The target is an LSM domain-containing protein from Giardia intestinalis. Its binding site is a largely nonpolar surface of strands and adjoining loops, which a 70-residue minibinder covers with two helices.

Target sequence: MIDATAWLGMELCVHTKKGDVLTGTLLAMEQNGSMILFHVSQQVNTHGNADLEEMLPIKRPSIYINRSDIERILALALPGEVSRPNENVIM

Starting binder sequence: SFLALYSERNKRRIGRAFALYAKRKGMSAGEILELGDRITRVMKKLKNGEPLSPEDQETLATIREMMANQ

The predicted pose of the binder on its target:
């Protein structure tokens, strides 16, 4: 069971099973692990087929992410800090 | 500029307040998504100096409420 109360309001980096990378603030997490992120920046997986402009992150207001689409969740460090991905993995 | 340097911190403060507000109010996922869209639009208008509609003013009041309870 996932209890995300301590994670509410944290900046998360979510890697999807399709290879997209989503960053945003955790607003809610359902018991099954589905979540809502706020102020989302999305790096779309282009499989190397995009020009430079298509590689830029897409800004989105809020999104619902189904648990079945989530590969990995990382907590992001504060600005100016460097963290190792394995040290920040929370699911 | 000052707003550029401060923008990431302001997003985190509003996002955290929003998360706690949504939990306190028992908001559904749909309600959270809708409010998040409204908040984002108001923040963009304020940053750009655009006038606020009556609906935007209601959203701003909600933002003030959630920030006051932090």
């Amino acid at each position: 069971m996932i209890d995300a109360t301590a994670w509410l309001g944290m900046e998360l980096c979510v890697h999807t099973k399709k290879g997209d990378v989503l960053t945003g603030t955790l607003l809610a997490m359902e018991q099954n692990g589905s979540m809502i992120l706020f102020h989302v920046s999305q790096q779309v997986n282009t499989h190397g087929n995009a020009d430079l402009e298509e590689m830029l992150p897409i800004k989105r207001p809020s999104i619902y992410i189904n648990r079945s689409d989530i590969e990995r969740i990382l907590a992001l460090a504060l600005p100016g800090e460097v963290s190792r991905p394995n040290e920040n993995v929370i699911m | 500029s000052f707003l550029a340097l401060y923008s990431e911190r302001n997003k985190r403060r509003i996002g955290r307040a929003f998360a706690l507000y949504a939990k306190r109010k028992g908001m559904s996922a749909g309600e959270i998504l809708e409010l998040g869209d409204r908040i984002t639009r108001v923040m963009k208008k304020l940053k750009n100096g655009e006038p606020l509609s009556p609906e935007d003013q209601e959203t701003l009041a909600t933002i003030r409420e959630m920030m006051a309870n932090q």

All structures and binding effects described here are computed, not measured. Each mutant is made from and compared with the baseline, the best design up to that point, which is initially the starting binder. Mutated positions always belong to the binder.

The first mutant changes A to V at position 19, where the alanine in helix 1 rests against target L8 and L27. Grafting this mutation onto the baseline greatly loosens its predicted grip on the target. No reliable binding arrangement emerges, possibly because branched valine needs more room than these two leucines leave.

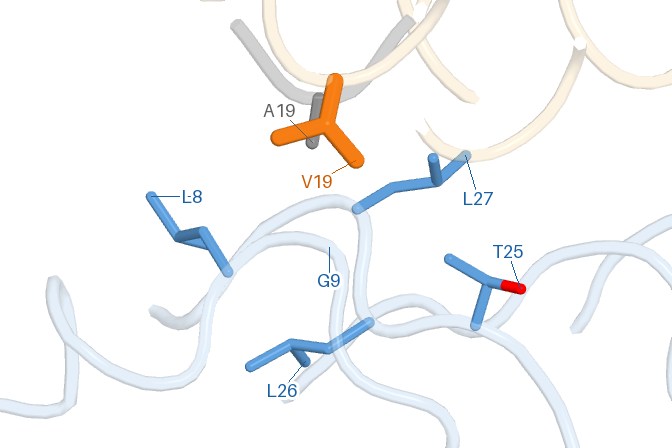
A to V at position 19 near target L8 and L27, with the old side chain gray, the new one orange and target residues blue. Throughout, dashed lines are the polar contacts of just the one model drawn; some don't hold up in repeat predictions, and the text doesn't count them.

G to K at position 36 replaces a helix 2 glycine that only grazes target F38 and S62. Once lysine is introduced, the design is expected to be a far weaker binder, and its placement becomes uncertain. The lack of a side chain probably lets this helix lie close to the target.

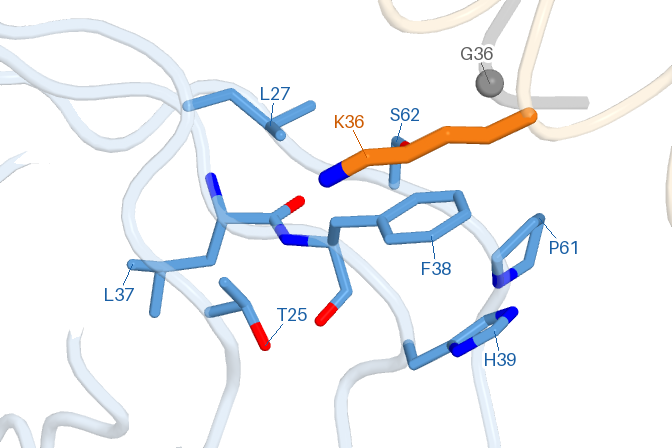
G to K at position 36, superimposed on the baseline pose, near target F38 and S62.

A double mutant combines R to Y at position 12 with L to H at position 33. The arginine has marginal contact with target E11 and A77, while the leucine lies against target I36, S62 and I63. The predicted effect on affinity is strongly detrimental, and the complex is poorly defined. Polar histidine may suit the isoleucines badly, although either mutation could be responsible.

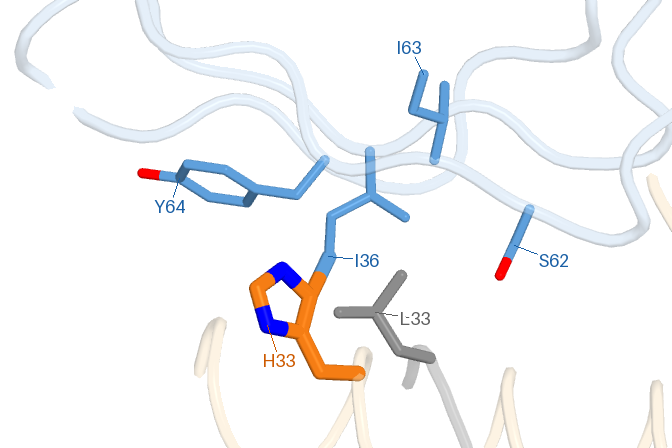
L to H at position 33, with target I36, S62, I63 and Y64.

D to P at position 37 alters a helix 2 residue that contacts target P61. With proline, the binder is predicted to bind more tightly, and this mutant becomes the baseline. Binder P37 keeps the contact, while binder L33 gives up target S62 and I63 and now lies against target I36 and Y64. Proline often disrupts helices, but here its nonpolar ring may match target P61 better than a charged carboxylate does.

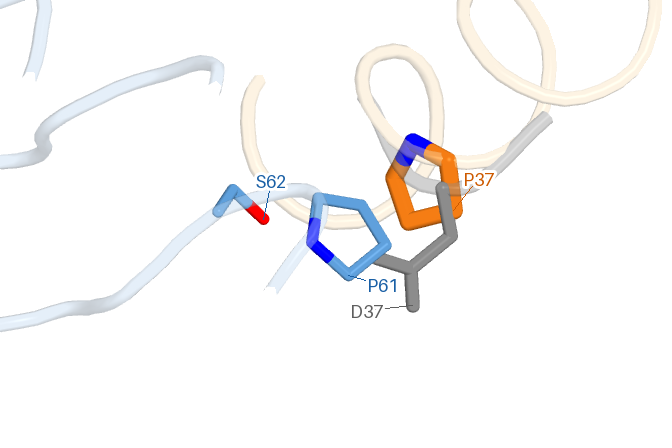
D to P at position 37, with target P61 and S62.

L to F at position 33 puts an aromatic ring in place of the leucine touching target I36 and Y64. Versus the baseline, this mutant is predicted to be much the weaker binder, with no dependable pose. Since phenylalanine is also hydrophobic, size and shape probably matter here.

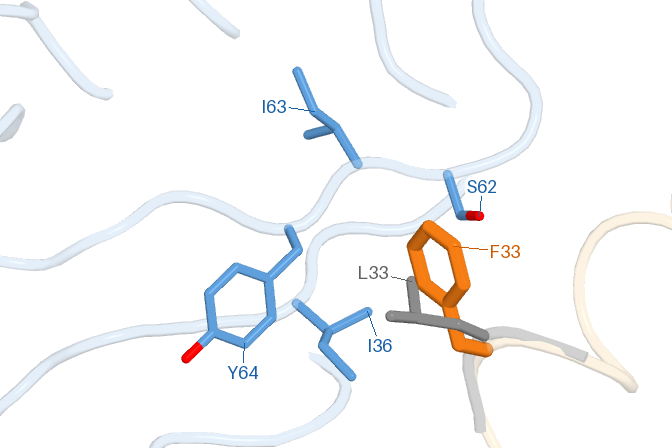
L to F at position 33, beside target I36 and Y64.

The next mutant pairs L to H at position 5, in a loop, with E to D at position 34, in helix 2. Neither original residue contacts the target consistently. Computed affinity roughly matches that of the baseline, which is retained. The replacements form no lasting contacts either, which likely explains the tolerance.

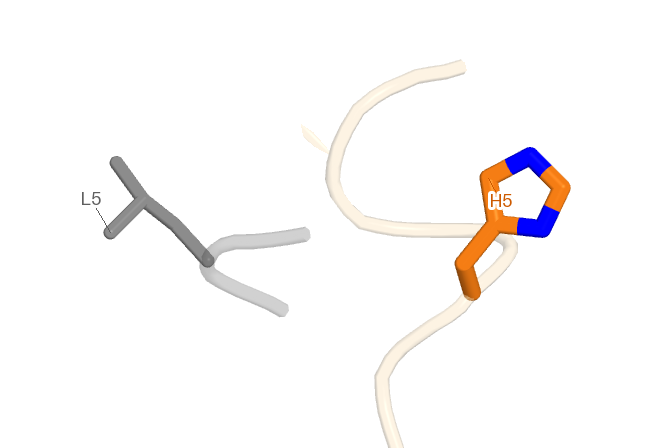
L to H at position 5, with the baseline superimposed on the mutant pose and no target residue near enough to show.

A to R at position 19 is combined with L to P at position 33. The alanine meets target L8 and L27, and the leucine meets target I36 and Y64. Adding both mutations sharply loosens the modelled grip and leaves the binder's position unresolved. Arginine may crowd the interface and proline may distort helix 2, but their effects cannot be separated.

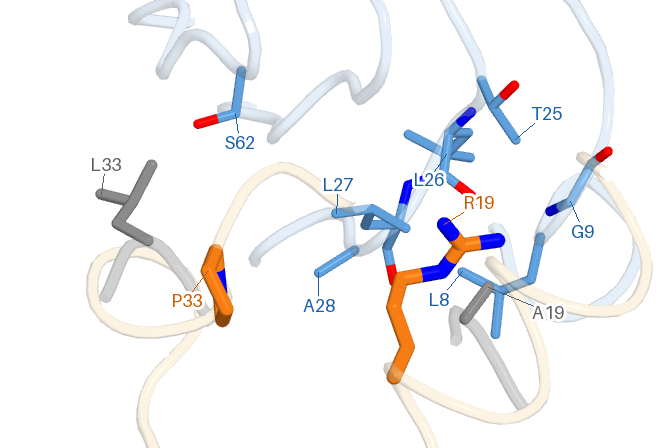
A to R at position 19 and L to P at position 33, superimposed on the baseline pose, with target L8, L27 and S62.

F to L at position 18 removes a helix 1 ring that lies against target L27 and F38. Once leucine is introduced, predicted binding becomes far weaker, and no convincing complex forms. The smaller side chain probably cannot cover both target residues as the broad aromatic ring does.

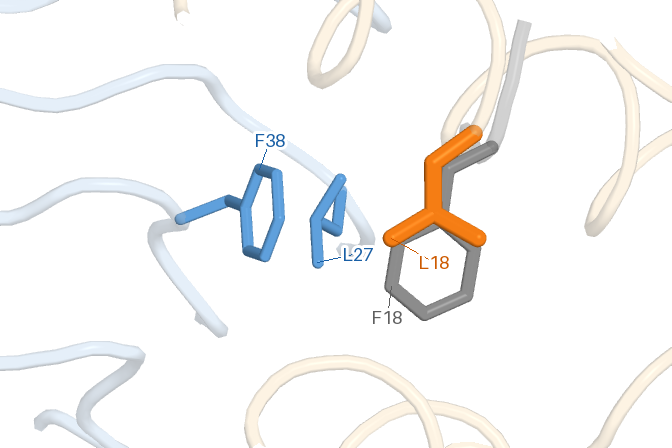
F to L at position 18, with target L27 and F38.

E to D at position 34, now on its own, shortens a side chain that has no persistent target contact. Essentially no effect on affinity is expected, and the baseline keeps glutamate. Aspartate preserves the charge and likewise finds no steady partner, consistent with a position outside the interface.

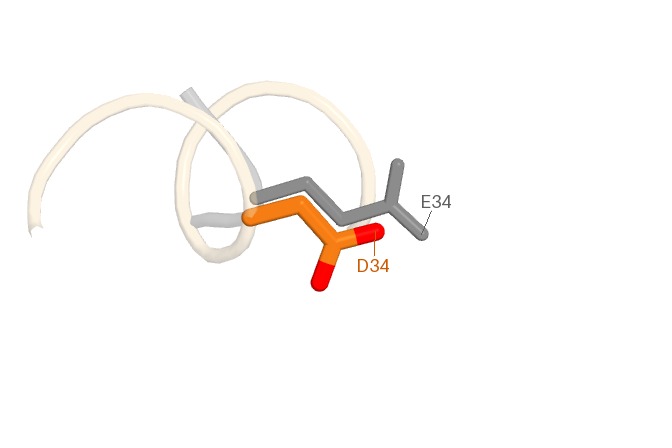
E to D at position 34, with no target residue near enough to show.

G to K at position 15 accompanies P to V at position 37. The helix 1 glycine lightly brushes target T25, L27 and F38, and the proline contacts target P61. With both mutations, the binder is predicted to bind much less tightly and cannot be placed reliably. Lysine may obstruct a close approach, as suspected at position 36, though losing proline could also contribute.

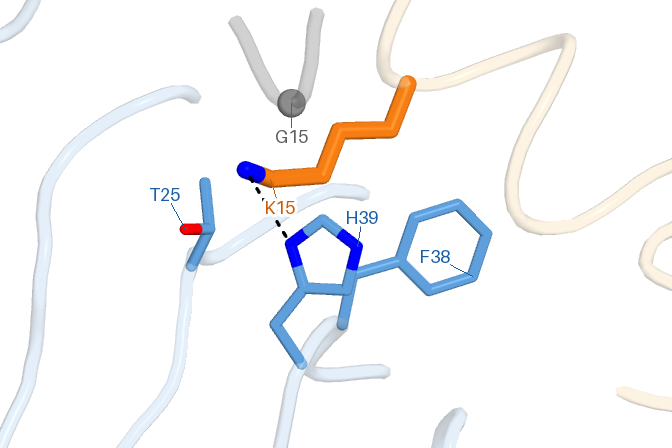
G to K at position 15, with target T25, F38 and H39.

L to N at position 33 substitutes an amide for the leucine adjoining target I36 and Y64. Against the baseline, this mutant is expected to be by far the weaker binder. Its binding geometry is uncertain, but asparagine is not much smaller than leucine, which points to polarity as the likely problem.

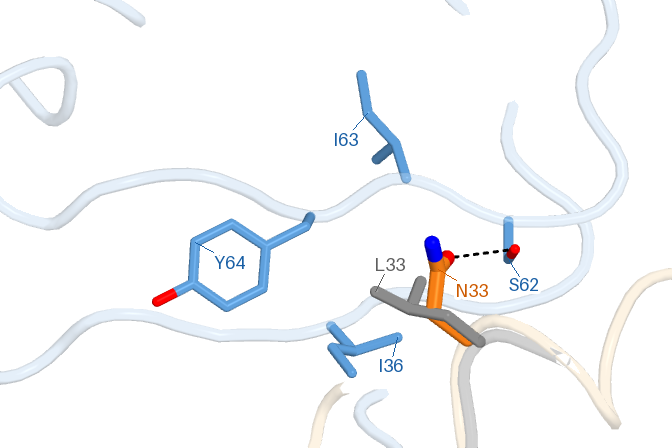
L to N at position 33, beside target I36 and Y64.

L to D at position 33 places a negative charge where leucine meets the same target pair, I36 and Y64. Computed affinity falls steeply relative to the baseline, and no trustworthy pose remains. Burying a carboxylate against this surface would probably cost its hydration with little in return.

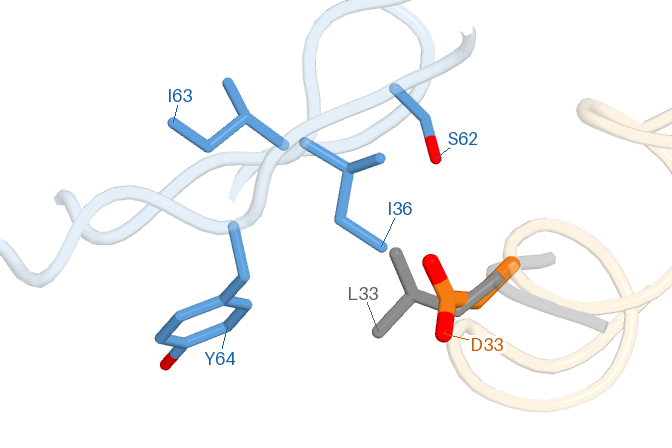
L to D at position 33, beside target I36 and Y64.

A to L at position 19 enlarges the side chain facing target L8 and L27 while keeping it nonpolar. Grafting it onto the baseline severely weakens the predicted hold, leaving the interface undefined. Leucine is well suited to helices, so excess bulk is the simplest explanation shared with the valine mutant.

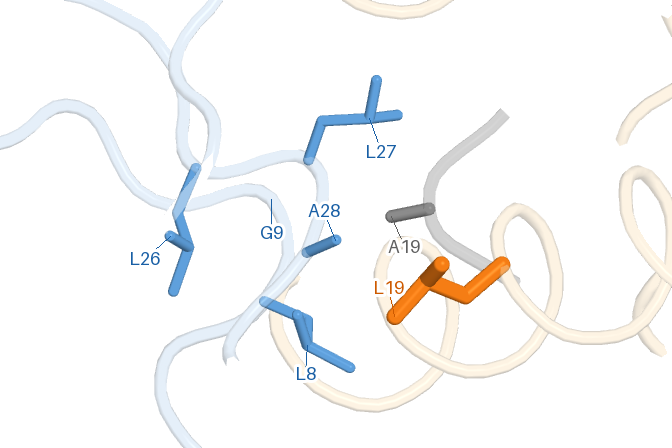
A to L at position 19, near target L8 and L27.

I to L at position 39 exchanges a helix 2 residue that contacts target F38 for its isomer. Once this mutation is introduced, the design becomes a weaker binder in the prediction, and isoleucine is retained. The leucine still touches target F38, so the contacts alone do not explain the decline.

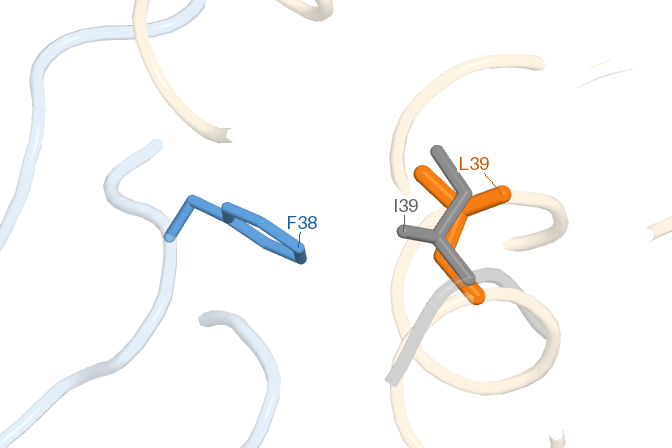
I to L at position 39, with target F38.

K to T at position 23 shortens a helix 1 side chain that leans on target L8. The expected effect on affinity is highly detrimental, and the binder has no well-defined placement. Lysine's long hydrocarbon stem may provide nonpolar contact that short, branched threonine cannot reproduce.

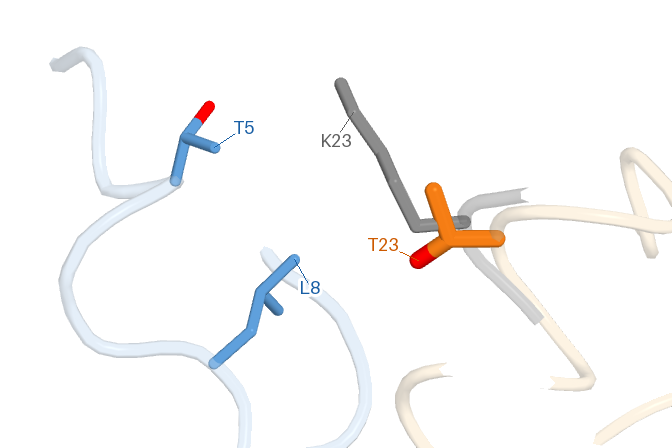
K to T at position 23, with target T5 and L8.

A to L at position 4 is paired with K to M at position 11. The alanine sits in a loop without regular target contact, and the lysine in helix 1 touches target H39. With these mutations, the binder is predicted to bind far more tightly, and both join P37 in the baseline. Binder L4 makes no stable contact, whereas binder M11 lies against target F38 as well as H39. Binder E8 gains a hydrogen bond to target H39 and binder I14 gains contact with target F38, while binder R16 loses a hydrogen bond to the backbone of target L8. Fuller nonpolar coverage of target F38 is a plausible cause, although neither mutation is tested alone.

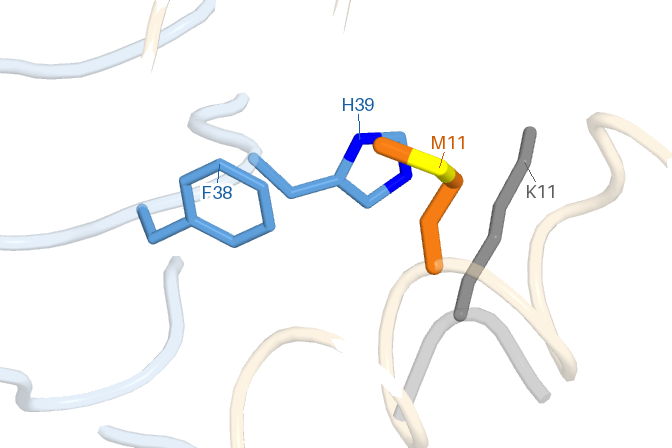
K to M at position 11, with target F38 and H39.

G to Q at position 36 adds an uncharged side chain where glycine skims target F38 and S62. Versus the baseline, this mutant is predicted to be a much weaker binder, without a credible bound arrangement. Its resemblance to the lysine mutant suggests that the limitation is space rather than charge.

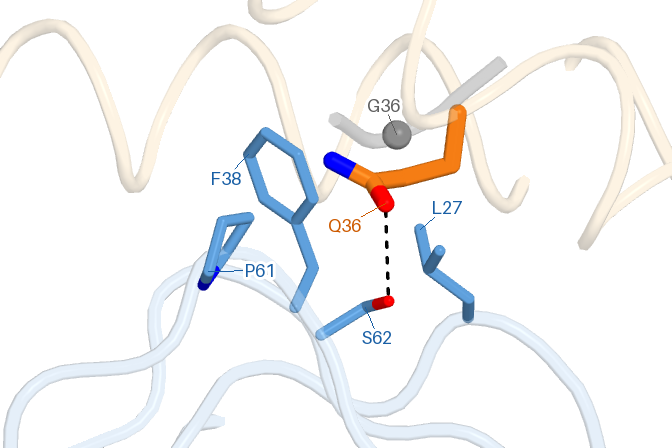
G to Q at position 36, with target L27, F38, P61 and S62.

T to K at position 40 lengthens a helix 2 side chain that rests on target P61. Computed affinity drops far below that of the baseline, even though lysine keeps this contact and adds a hydrogen bond to target H39. The contacts do not account for the loss; one possibility is the cost of confining a long, charged side chain.

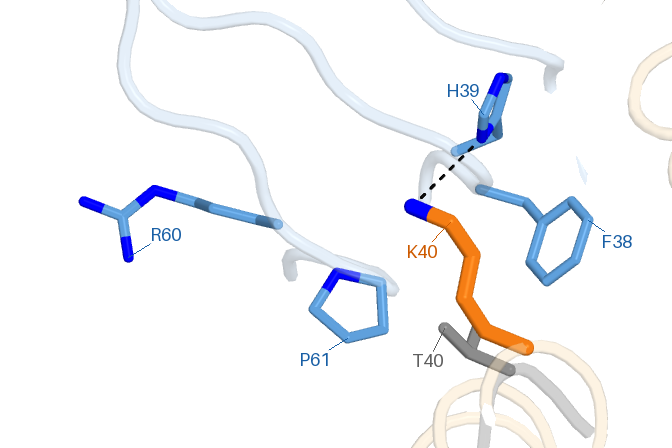
T to K at position 40, with target F38, H39, R60 and P61.

A to Q at position 19 is combined with I to V at position 39. The alanine contacts target L8 and L27, and the isoleucine contacts target F38. Together, the mutations greatly loosen the predicted grip, and the pose becomes unreliable. Crowding by glutamine would fit the other results at position 19, but the shorter valine may contribute too.

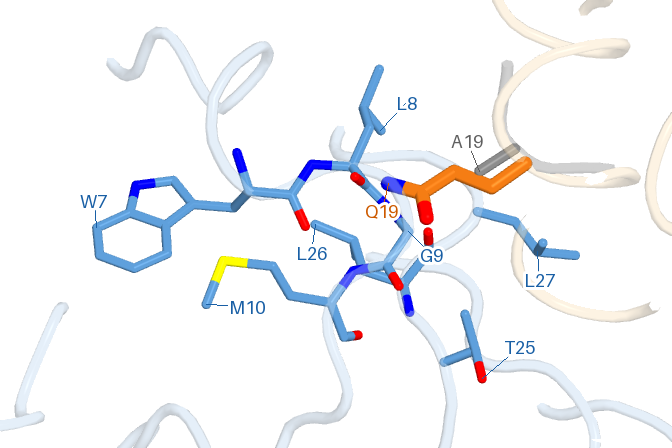
A to Q at position 19, superimposed on the baseline pose, near target L8 and L27.

The best design overall carries A to L at position 4, K to M at position 11 and D to P at position 37. It is predicted to bind far better than the starting binder, and its interface is modelled with confidence.

Final binder sequence: SFLLLYSERNMRRIGRAFALYAKRKGMSAGEILELGPRITRVMKKLKNGEPLSPEDQETLATIREMMANQ

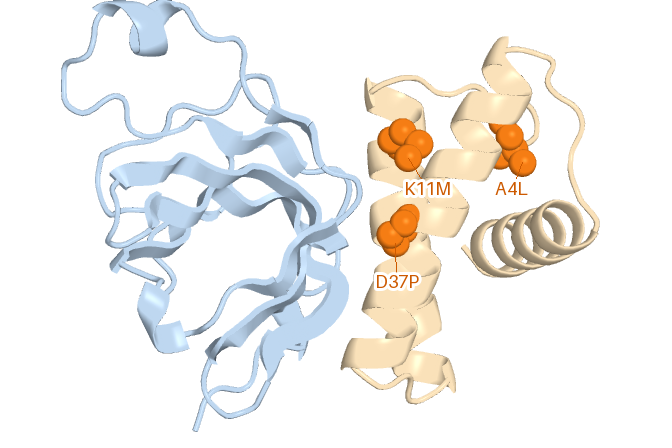
The final complex, with the target pale blue, the binder pale orange and side chains that differ from the start as orange spheres.

Against this target, the predictions favor two closely seated helices with well-fitted nonpolar side chains. Binder M11, I14, F18 and I39 gather around target F38, with phenylalanine preferred to leucine at position 18 and isoleucine to leucine at position 39. Binder I32 and L33 cover target L27, I36 and Y64, and binder A19 and the long K23 meet target L8. Binder P37 and T40 supply compact, uncharged surfaces for target P61, while binder E8 offers a hydrogen bond to target H39.

The predictions also favor very small residues where the binder approaches closely: alanine at position 19, glycine at position 36 and, less certainly, glycine at position 15. They argue against added bulk at these sites, aromatic or polar replacements at position 33, threonine at position 23 and lysine at position 40, even when it brings a hydrogen bond. Binder positions 5 and 34 tolerate the mutations tried, whereas the face that meets the target needs both suitable chemistry and a close match in shape.